Side-chain changes in a minibinder against an XRE-family transcriptional regulator

Target, a Eubacteriales transcriptional regulator with an XRE-family helix-turn-helix domain: MKMNKVMFGKRLKETRKLRNITSNKLAELCEIEPSFVRQIESAAKYPSIPVFVKLCNALGVSPEYLLKDSLKEIDEPDNLKSLYNKLKNLSPNEIELAKDIVEDILKHRQRDL

Starting binder, 69 residues: MSRAERLNELLDEVQDLYYYLQLARQRGDPARARRTLEEALRVAREALEVDPSNSYAKMVVAEYERMLS

Backbone model:
Amino acid sequence: MKMNKVMFGKRLKETRKLRNITSNKLAELCEIEPSFVRQIESAAKYPSIPVFVKLCNALGVSPEYLLKDSLKEIDEPDNLKSLYNKLKNLSPNEIELAKDIVEDILKHRQRDL
Amino acid sequence: MSRAERLNELLDEVQDLYYYLQLARQRGDPARARRTLEEALRVAREALEVDPSNSYAKMVVAEYERMLS
């Protein structure tokens, strides 16, 4: 049992303020009322899934980022977690290059087998 | 500081207090929840003095009045 709603709301407000976005601007981007943004951030209300997606898109962050303090710790292999963290900091052009490299590695392994 | 900046600071403070209200309710601490809501009410009324049409501050005042009835 957790403080999911409360921790989510706090994380949302912190993220918005770090991006220097007002509650009014975030509301505009998400097509919701500014008071609803403040209600979500203060844990008075939950967003629906569609509103949650709009919040992520408006702030330019993944769902995991906004849910970070609300989710249970997930046990992942350290090398994969490290690689994932490096990849998610790449620009779109860098991601496409990384994808091409991974695909080439996989093709090479198939030929040798 | 500007009127808009003051309103934002008051609303941020109301919002933080309302967050602590939800925390107190979640933990089952009604005495703290009441004290926190009373403080949030005080700041929300100050925000309404700056902008009487503010929906978030109105919600906090309505919540407090409902709690008293």
């Amino acid at each position: 049992m957790k403080m999911n709603k409360v921790m989510f709301g706090k994380r949302l407000k912190e993220t918005r303020k770090l991006r220097n976005i007002t509650s009014n601007k975030l509301a505009e981007l998400c097509e919701i009322e500014p008071s609803f943004v403040r209600q979500i951030e203060s844990a008075a209300k939950y967003p629906s899934i569609p509103v949650f997606v709009k919040l992520c898109n408006a702030l330019g962050v993944s769902p995991e980022y906004l849910l970070k303090d609300s989710l249970k710790e997930i046990d992942e292999p350290d090398n994969l977690k490290s690689l994932y963290n490096k990849l998610k900091n790449l620009s779109p052009n860098e991601i496409e290059l990384a994808k091409d490299i991974v695909e080439d590695i996989l093709k090479h392994r198939q030929r040798d087998l | 500081m500007s009127r808009a900046e003051r309103l934002n600071e008051l609303l941020d403070e109301v919002q933080d207090l309302y967050y602590y209200l939800q925390l107190a309710r979640q933990r089952g601490d009604p005495a703290r929840a009441r004290r926190t809501l009373e403080e949030a009410l005080r700041v929300a009324r100050e925000a309404l003095e700056v902008d009487p049409s503010n929906s978030y501050a109105k919600m906090v005042v309505a919540e407090y009045e409902r709690m008293l009835s």

The site combined a charged helical surface on the target (Lys10, Lys13, Lys17, Arg38 and Glu41) with the uncharged Met3, Val6, Gln39 and Ser42. The binder engaged it mainly through helix 1, from Leu11 to Gln26, supported by Tyr56 and Met59 of helix 3. All structures and effects on binding were computed, not measured. Each design was made from, and compared with, the best one so far, called the baseline. All changes were to binder residues.

Design 1. Asn8Asp + Gln15Asn altered helix 1, where Asn8 had grazed target Arg38 and Gln15 had hydrogen-bonded to target Lys13, Arg38 and Glu41. With this pair, predicted binding suffered badly, and the binder could not be placed reliably. Asparagine, one carbon shorter than glutamine, may have failed to reach those partners, although the new charge at position 8 could also have contributed.

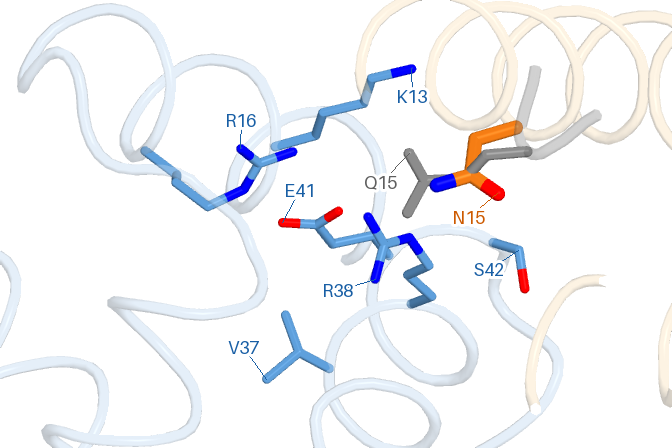
Gln15Asn near target Lys13, Arg38 and Glu41, with the old side chain gray, the new one orange and target residues blue. Dashes in these pictures mark polar contacts in a single prediction; the text counts only contacts that most of the models share.

Design 2. Asn8Lys + Lys58Gln replaced the asparagine bordering target Arg38 and a helix 3 lysine with no lasting target contact. The changes sharply decreased predicted affinity and left no dependable model of the complex. Repulsion between the new lysine and target Arg38 was one plausible cause.

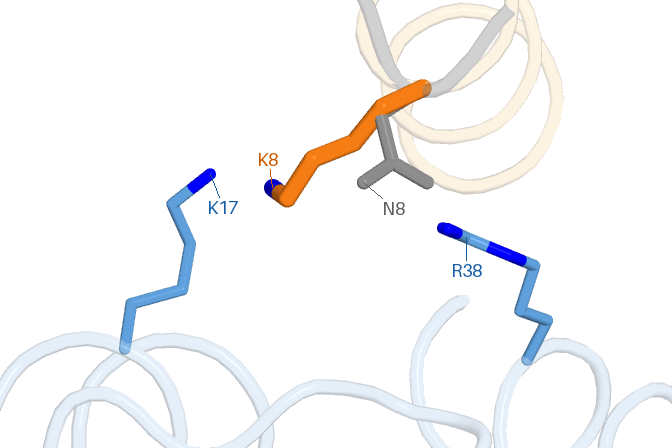
Asn8Lys overlaid on the baseline pose, near target Lys17 and Arg38.

Design 3. Tyr18Phe + Arg27Leu changed two helix 1 residues, of which only Tyr18, resting on target Ser42, had a steady partner. The modelled complex was about as tight as the baseline, which was retained. Phe18 still lay against Ser42 and Leu27 stayed out of the interface, suggesting that the tyrosine hydroxyl added little.

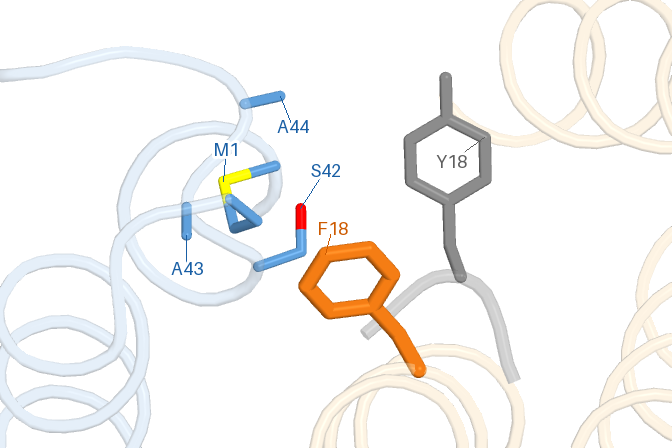
Tyr18Phe beside target Ser42, Ala43 and Ala44.

Design 4. Tyr18Val + Tyr19Trp replaced adjacent tyrosines, the first against target Ser42 and the second against target Val6 and Lys10. Predicted binding improved greatly, and this design became the baseline. Val18 kept the Ser42 contact, while Trp19 covered Val6, Lys10 and Ser42 and hydrogen-bonded to the Val6 backbone. Binder Gln26 also reached Val6, though binder Asp12 lost its bonds to target Lys13 and Lys17. The broad indole ring and its NH donor offered a likely explanation, but the valine's share was not isolated.

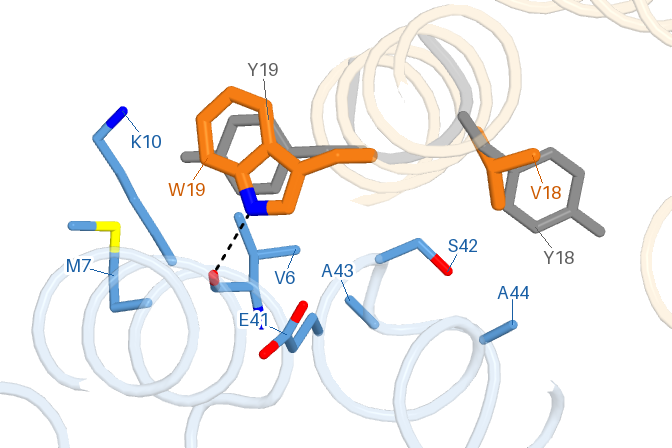
Tyr18Val + Tyr19Trp with target Val6, Lys10 and Ser42.

Design 5. Gln15Ile + Gln22Asn replaced two helix 1 glutamines. In the new baseline, Gln15 had hydrogen-bonded to target Arg38 and Glu41, and Gln22 had rested on Ala43 in a target loop. The changes did not appreciably alter predicted affinity and were not kept. Ile15 nestled among target Lys13, Arg38, Glu41 and Ser42, and Asn22 bonded to the backbone of Ser42 and Ala43. These gains may have been offset by the loss of polar bonds from binder positions 8, 12 and 15 to Arg38.

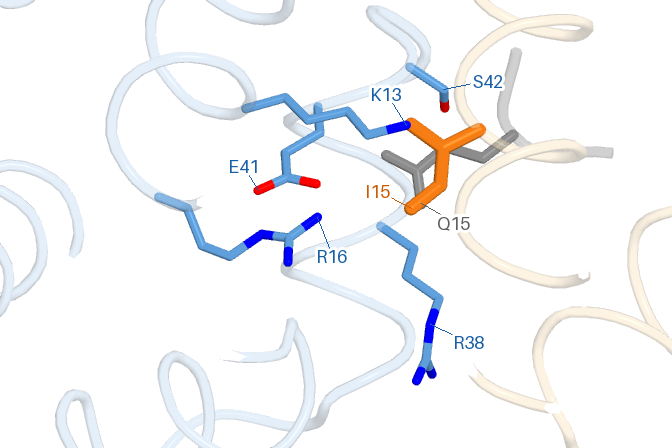
Gln15Ile among target Lys13, Arg38, Glu41 and Ser42.

Design 6. Leu11Thr + Gln15Pro replaced two residues that had both lain against target Arg38. The complex was predicted to be far looser than the baseline, with no well-defined arrangement. Proline lacks the backbone NH that a helix needs and probably distorted helix 1, while threonine offered less nonpolar surface than leucine.

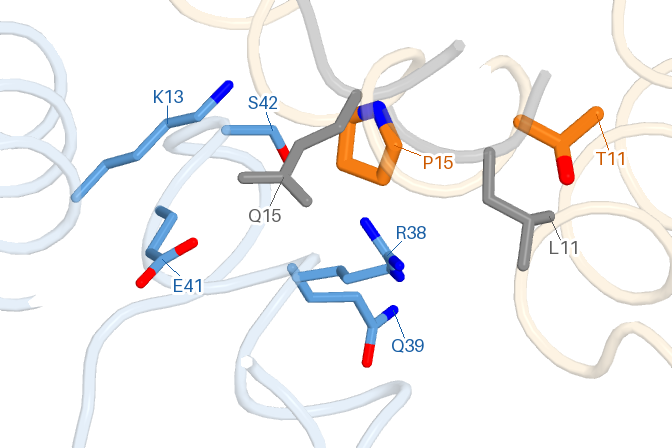
Leu11Thr + Gln15Pro overlaid on the baseline pose, near target Arg38, Glu41 and Ser42.

Design 7. Leu11Ile + Ser55Ala changed the leucine on target Arg38 and a helix 3 serine that had brushed target Ser35. Predicted binding was essentially unaffected, and the baseline stood. Both new residues kept the old contacts. Elsewhere, binder Gln15 gained a hydrogen bond to target Lys13, while binder Asn8 lost one to Arg38. Isoleucine appeared to cover the arginine's hydrocarbon stem about as well as leucine.

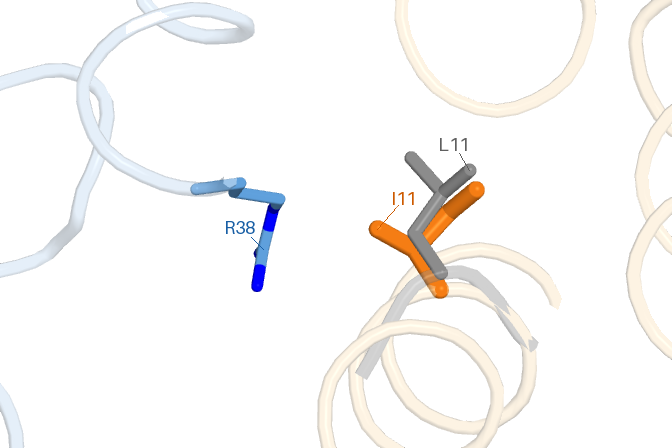
Leu11Ile beside target Arg38.

Design 8. Leu11Lys + Gln15Asn exchanged the leucine against target Arg38 and the glutamine bonded to target Arg38 and Glu41. Together they greatly decreased computed affinity, and no trustworthy pose emerged. Lysine would have put like charges side by side, and the shorter amide may again have fallen short of its partners.

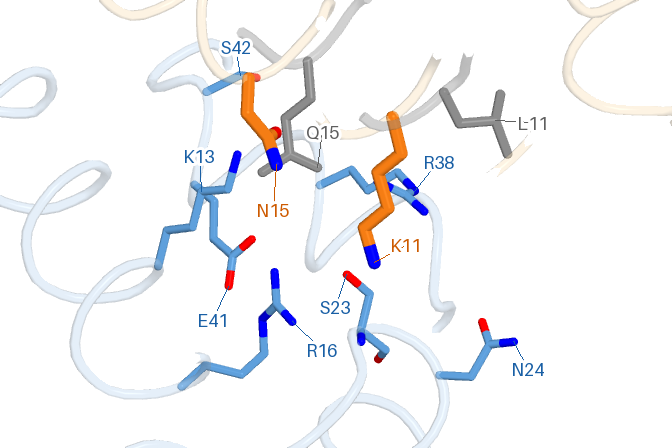
Leu11Lys + Gln15Asn overlaid on the baseline pose, near target Lys13, Arg38 and Glu41.

Design 9. Asp16Trp + Trp19Asp swapped two helix 1 residues. Asp16 had formed a salt bridge with target Lys13, and Trp19 had covered target Val6, Lys10 and Ser42. The complex was expected to be much looser than the baseline, and its geometry was uncertain. Because the composition was unchanged, the result suggested that the placement of ring and charge mattered.

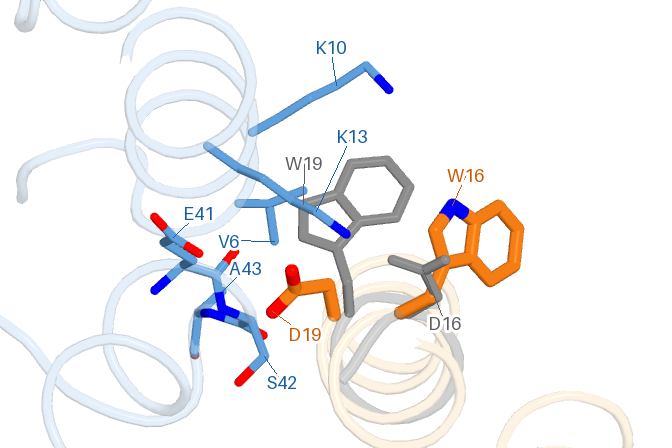
Asp16Trp + Trp19Asp overlaid on the baseline pose, near target Val6, Lys10 and Lys13.

Design 10. Gln15Tyr + Leu23Phe put aromatic rings in place of the glutamine bonded to target Arg38 and Glu41 and the leucine touching target Val6. Predicted binding suffered severely, with no settled position for the binder. Tyrosine may have been too bulky for the space at position 15, though an effect of Phe23 could not be excluded.

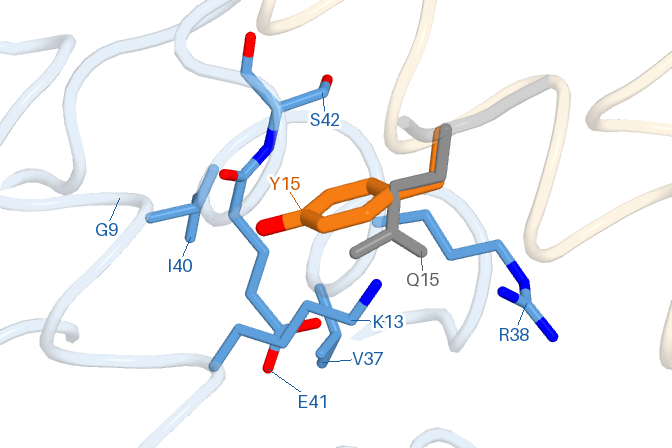
Gln15Tyr overlaid on the baseline pose, among target Lys13, Arg38 and Glu41.

Design 11. Leu11Gln + Asp16Glu made the residue against target Arg38 polar and lengthened the acid paired with target Lys13. The changes decreased predicted affinity steeply, and new contacts could not be assigned. Loss of nonpolar contact at position 11, a poorer salt-bridge geometry, or both could have been responsible.

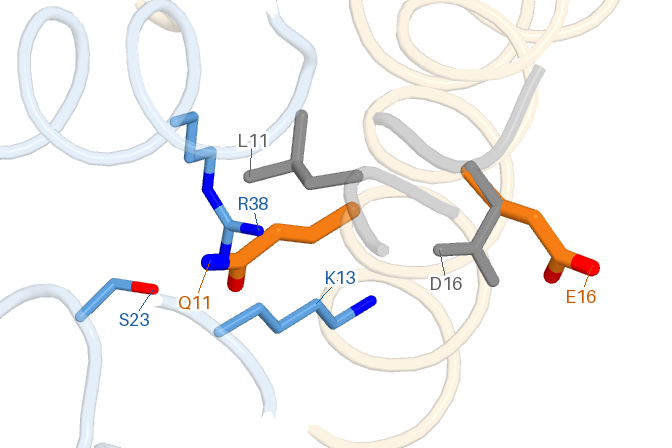
Leu11Gln + Asp16Glu overlaid on the baseline pose, near target Lys13 and Arg38.

Design 12. Gln22Asn + Thr36His shortened the amide resting on target Ala43 and replaced a helix 2 threonine outside the interface. The complex was predicted to be tighter, and this design became the baseline. Asn22 kept the Ala43 contact and added hydrogen bonds to the backbone of target Ser42 and Ala43, whereas His36 found no steady partner. The shorter amide seemed to suit this backbone, but the same bonds had brought no net gain in design 5, so the accompanying change may have mattered in either case.

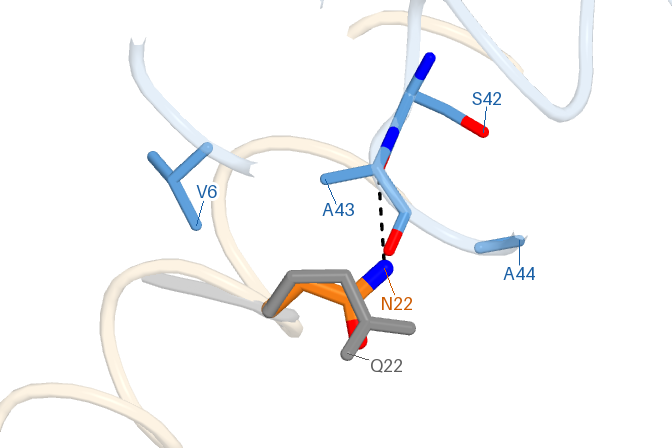
Gln22Asn beside target Ser42, Ala43 and Ala44.

Design 13. Asn8Arg + Gln26Leu altered opposite ends of the helix 1 contact face, where Asn8 had hydrogen-bonded to target Arg38 and Gln26 had touched target Val6. Modelled binding suffered heavily, and no reliable complex was obtained. As with lysine in design 2, a positive charge at position 8 may have been repelled by Arg38. The part played by Leu26 remained unknown.

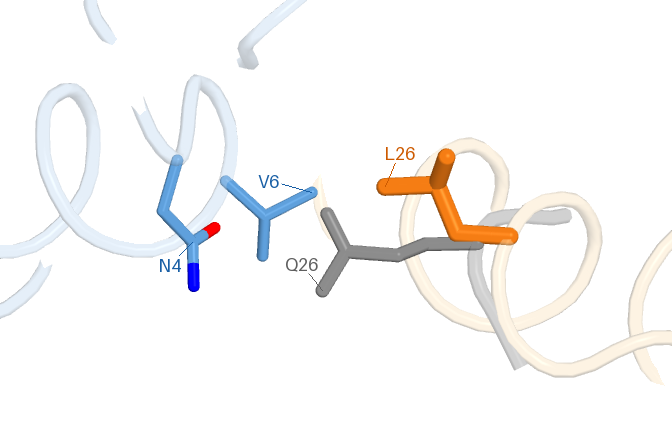
Gln26Leu overlaid on the baseline pose, near target Asn4 and Val6.

Design 14. Leu11Lys + Leu23Ser replaced the leucines lying against target Arg38 and Val6, respectively. The pair greatly decreased expected affinity and left the binder's placement unresolved. It probably weakened two nonpolar contacts at once while bringing a positive charge close to Arg38.

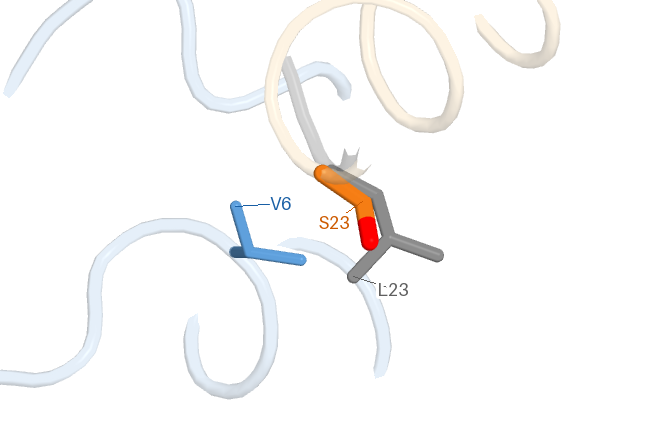
Leu23Ser overlaid on the baseline pose, beside target Val6.

Design 15. Asp12Ser + Asn22Asp moved a negative charge along helix 1. Asp12 had formed a salt bridge with target Arg38, and Asn22 had bonded to the backbone of target Ser42 and Ala43. The computed complex was far looser than the baseline and lacked a clear pose. Serine cannot form a salt bridge, and aspartate lacks the amide NH2 that can donate to backbone carbonyls, so either change could have explained the loss.

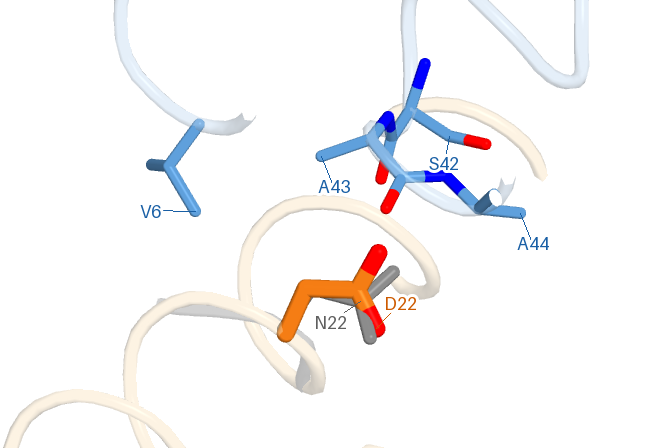
Asn22Asp overlaid on the baseline pose, near target Ser42 and Ala43.

Design 16. Gln15Trp + Ser55Thr enlarged the residue bonded to target Arg38 and Glu41 and the one skimming target Ser35. Predicted binding suffered greatly, and the interface could not be modelled with confidence. Alongside design 10, this suggested that position 15 had no room for a large ring, although neither ring was tested alone.

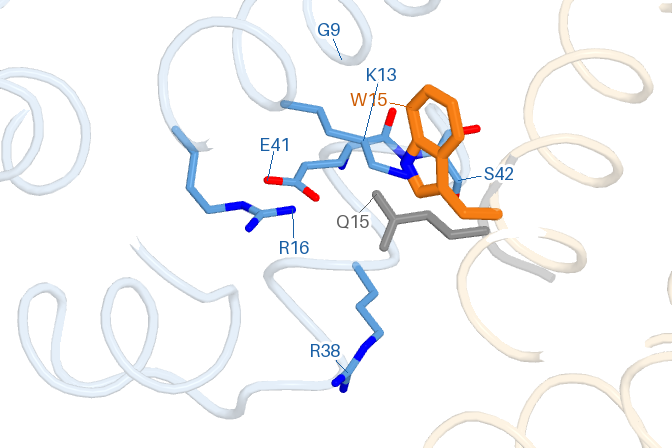
Gln15Trp among target Lys13, Arg38, Glu41 and Ser42.

Design 17. Asp12Pro + Asp16Gln replaced the aspartates paired with target Arg38 and Lys13, respectively. The changes strongly decreased modelled affinity, with no credible bound arrangement. The binder had given up two acids facing a basic surface, and proline may also have bent helix 1.

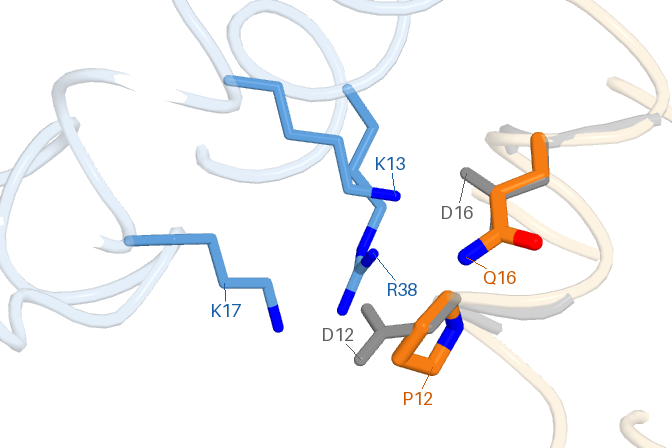
Asp12Pro + Asp16Gln overlaid on the baseline pose, near target Lys13, Lys17 and Arg38.

Design 18. Gln15Val + Leu21Val replaced the glutamine bonded to target Arg38 and Glu41 and a helix 1 leucine with no persistent target contact. The complex was predicted to be tighter, and this design became the baseline. Val15 fitted against target Lys13, Arg38, Glu41 and Ser42. Binder Asn8 and Asp12 lost their bonds to Arg38, and Asp12 instead formed salt bridges with target Lys13 and Arg16. A compact nonpolar group seemed to suit the carbon stems lining this spot. The larger isoleucine had given no gain in design 5, however, and an indirect effect of Val21 remained possible.

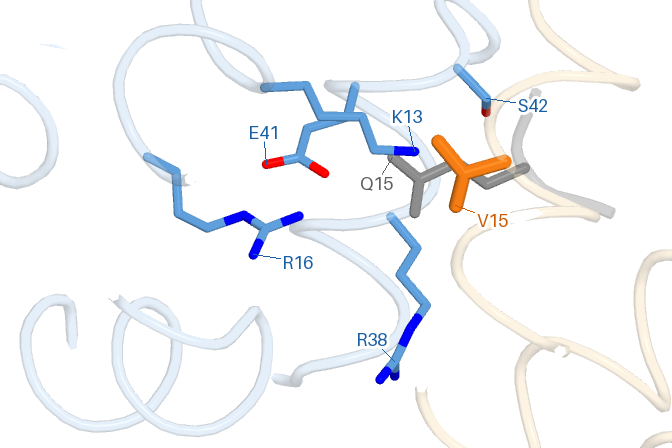
Gln15Val among target Lys13, Arg16, Arg38, Glu41 and Ser42.

Design 19. Leu11Asp + Leu23Glu put acids in place of the leucines against target Arg38 and Val6. Predicted binding suffered, and the baseline was retained. Asp11 formed a salt bridge with Arg38 and Glu23 still touched Val6, while binder Gln26 gained a hydrogen bond to target Asn4 and binder Tyr56 lost contact with target Gln39. The new bonds may not have repaid the cost of replacing nonpolar contacts with partly buried charges.

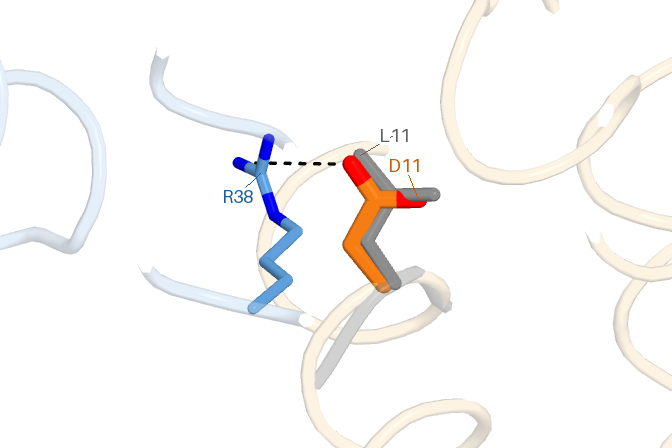
Leu11Asp beside target Arg38.

The best binder overall was design 18: MSRAERLNELLDEVVDLVWYVNLARQRGDPARARRHLEEALRVAREALEVDPSNSYAKMVVAEYERMLS

It carried Gln15Val + Tyr18Val + Tyr19Trp + Leu21Val + Gln22Asn + Thr36His. It was predicted to bind far better than the starting binder, and its interface was modelled with confidence.

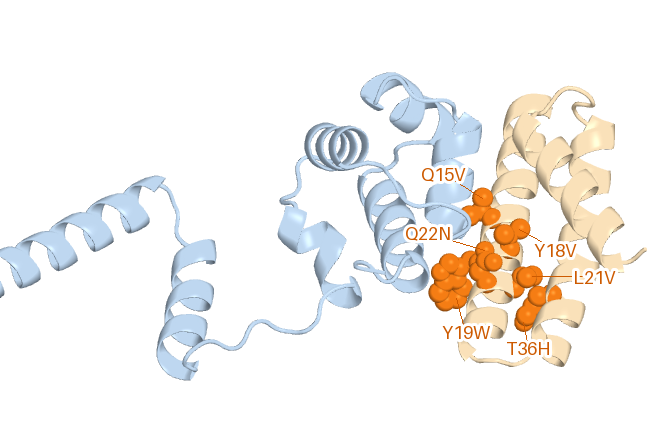
The final complex, with the target pale blue, the binder pale orange and side chains that differ from the start as orange spheres.

Overall, the predictions favored an interface carried by binder helix 1, with acids at positions 12 and 16 facing the target's Lys13, Arg16 and Lys17 patch. Beside target Arg38, they favored leucine or isoleucine at position 11 and a compact valine at 15, where glutamine and isoleucine were also accommodated. Further along, the preferred combination had tryptophan at 19 over target Val6, Lys10 and Ser42, and asparagine at 22 bonded to the Ser42 and Ala43 backbone. Position 18 kept its Ser42 contact as valine, phenylalanine or tyrosine. Binder Leu23 and Gln26 flanked target Val6, while binder Tyr56 and Met59, which were never varied, lay against target Gln39.

The predictions disfavored designs with positive charge at binder positions 8 or 11, polar replacements for Leu11 or Leu23, asparagine or a large ring at 15, aspartate at 19 or 22, replacement of Asp12 or Asp16, or proline in helix 1. Because every change was made as part of a pair, these preferences were inferences about the individual positions.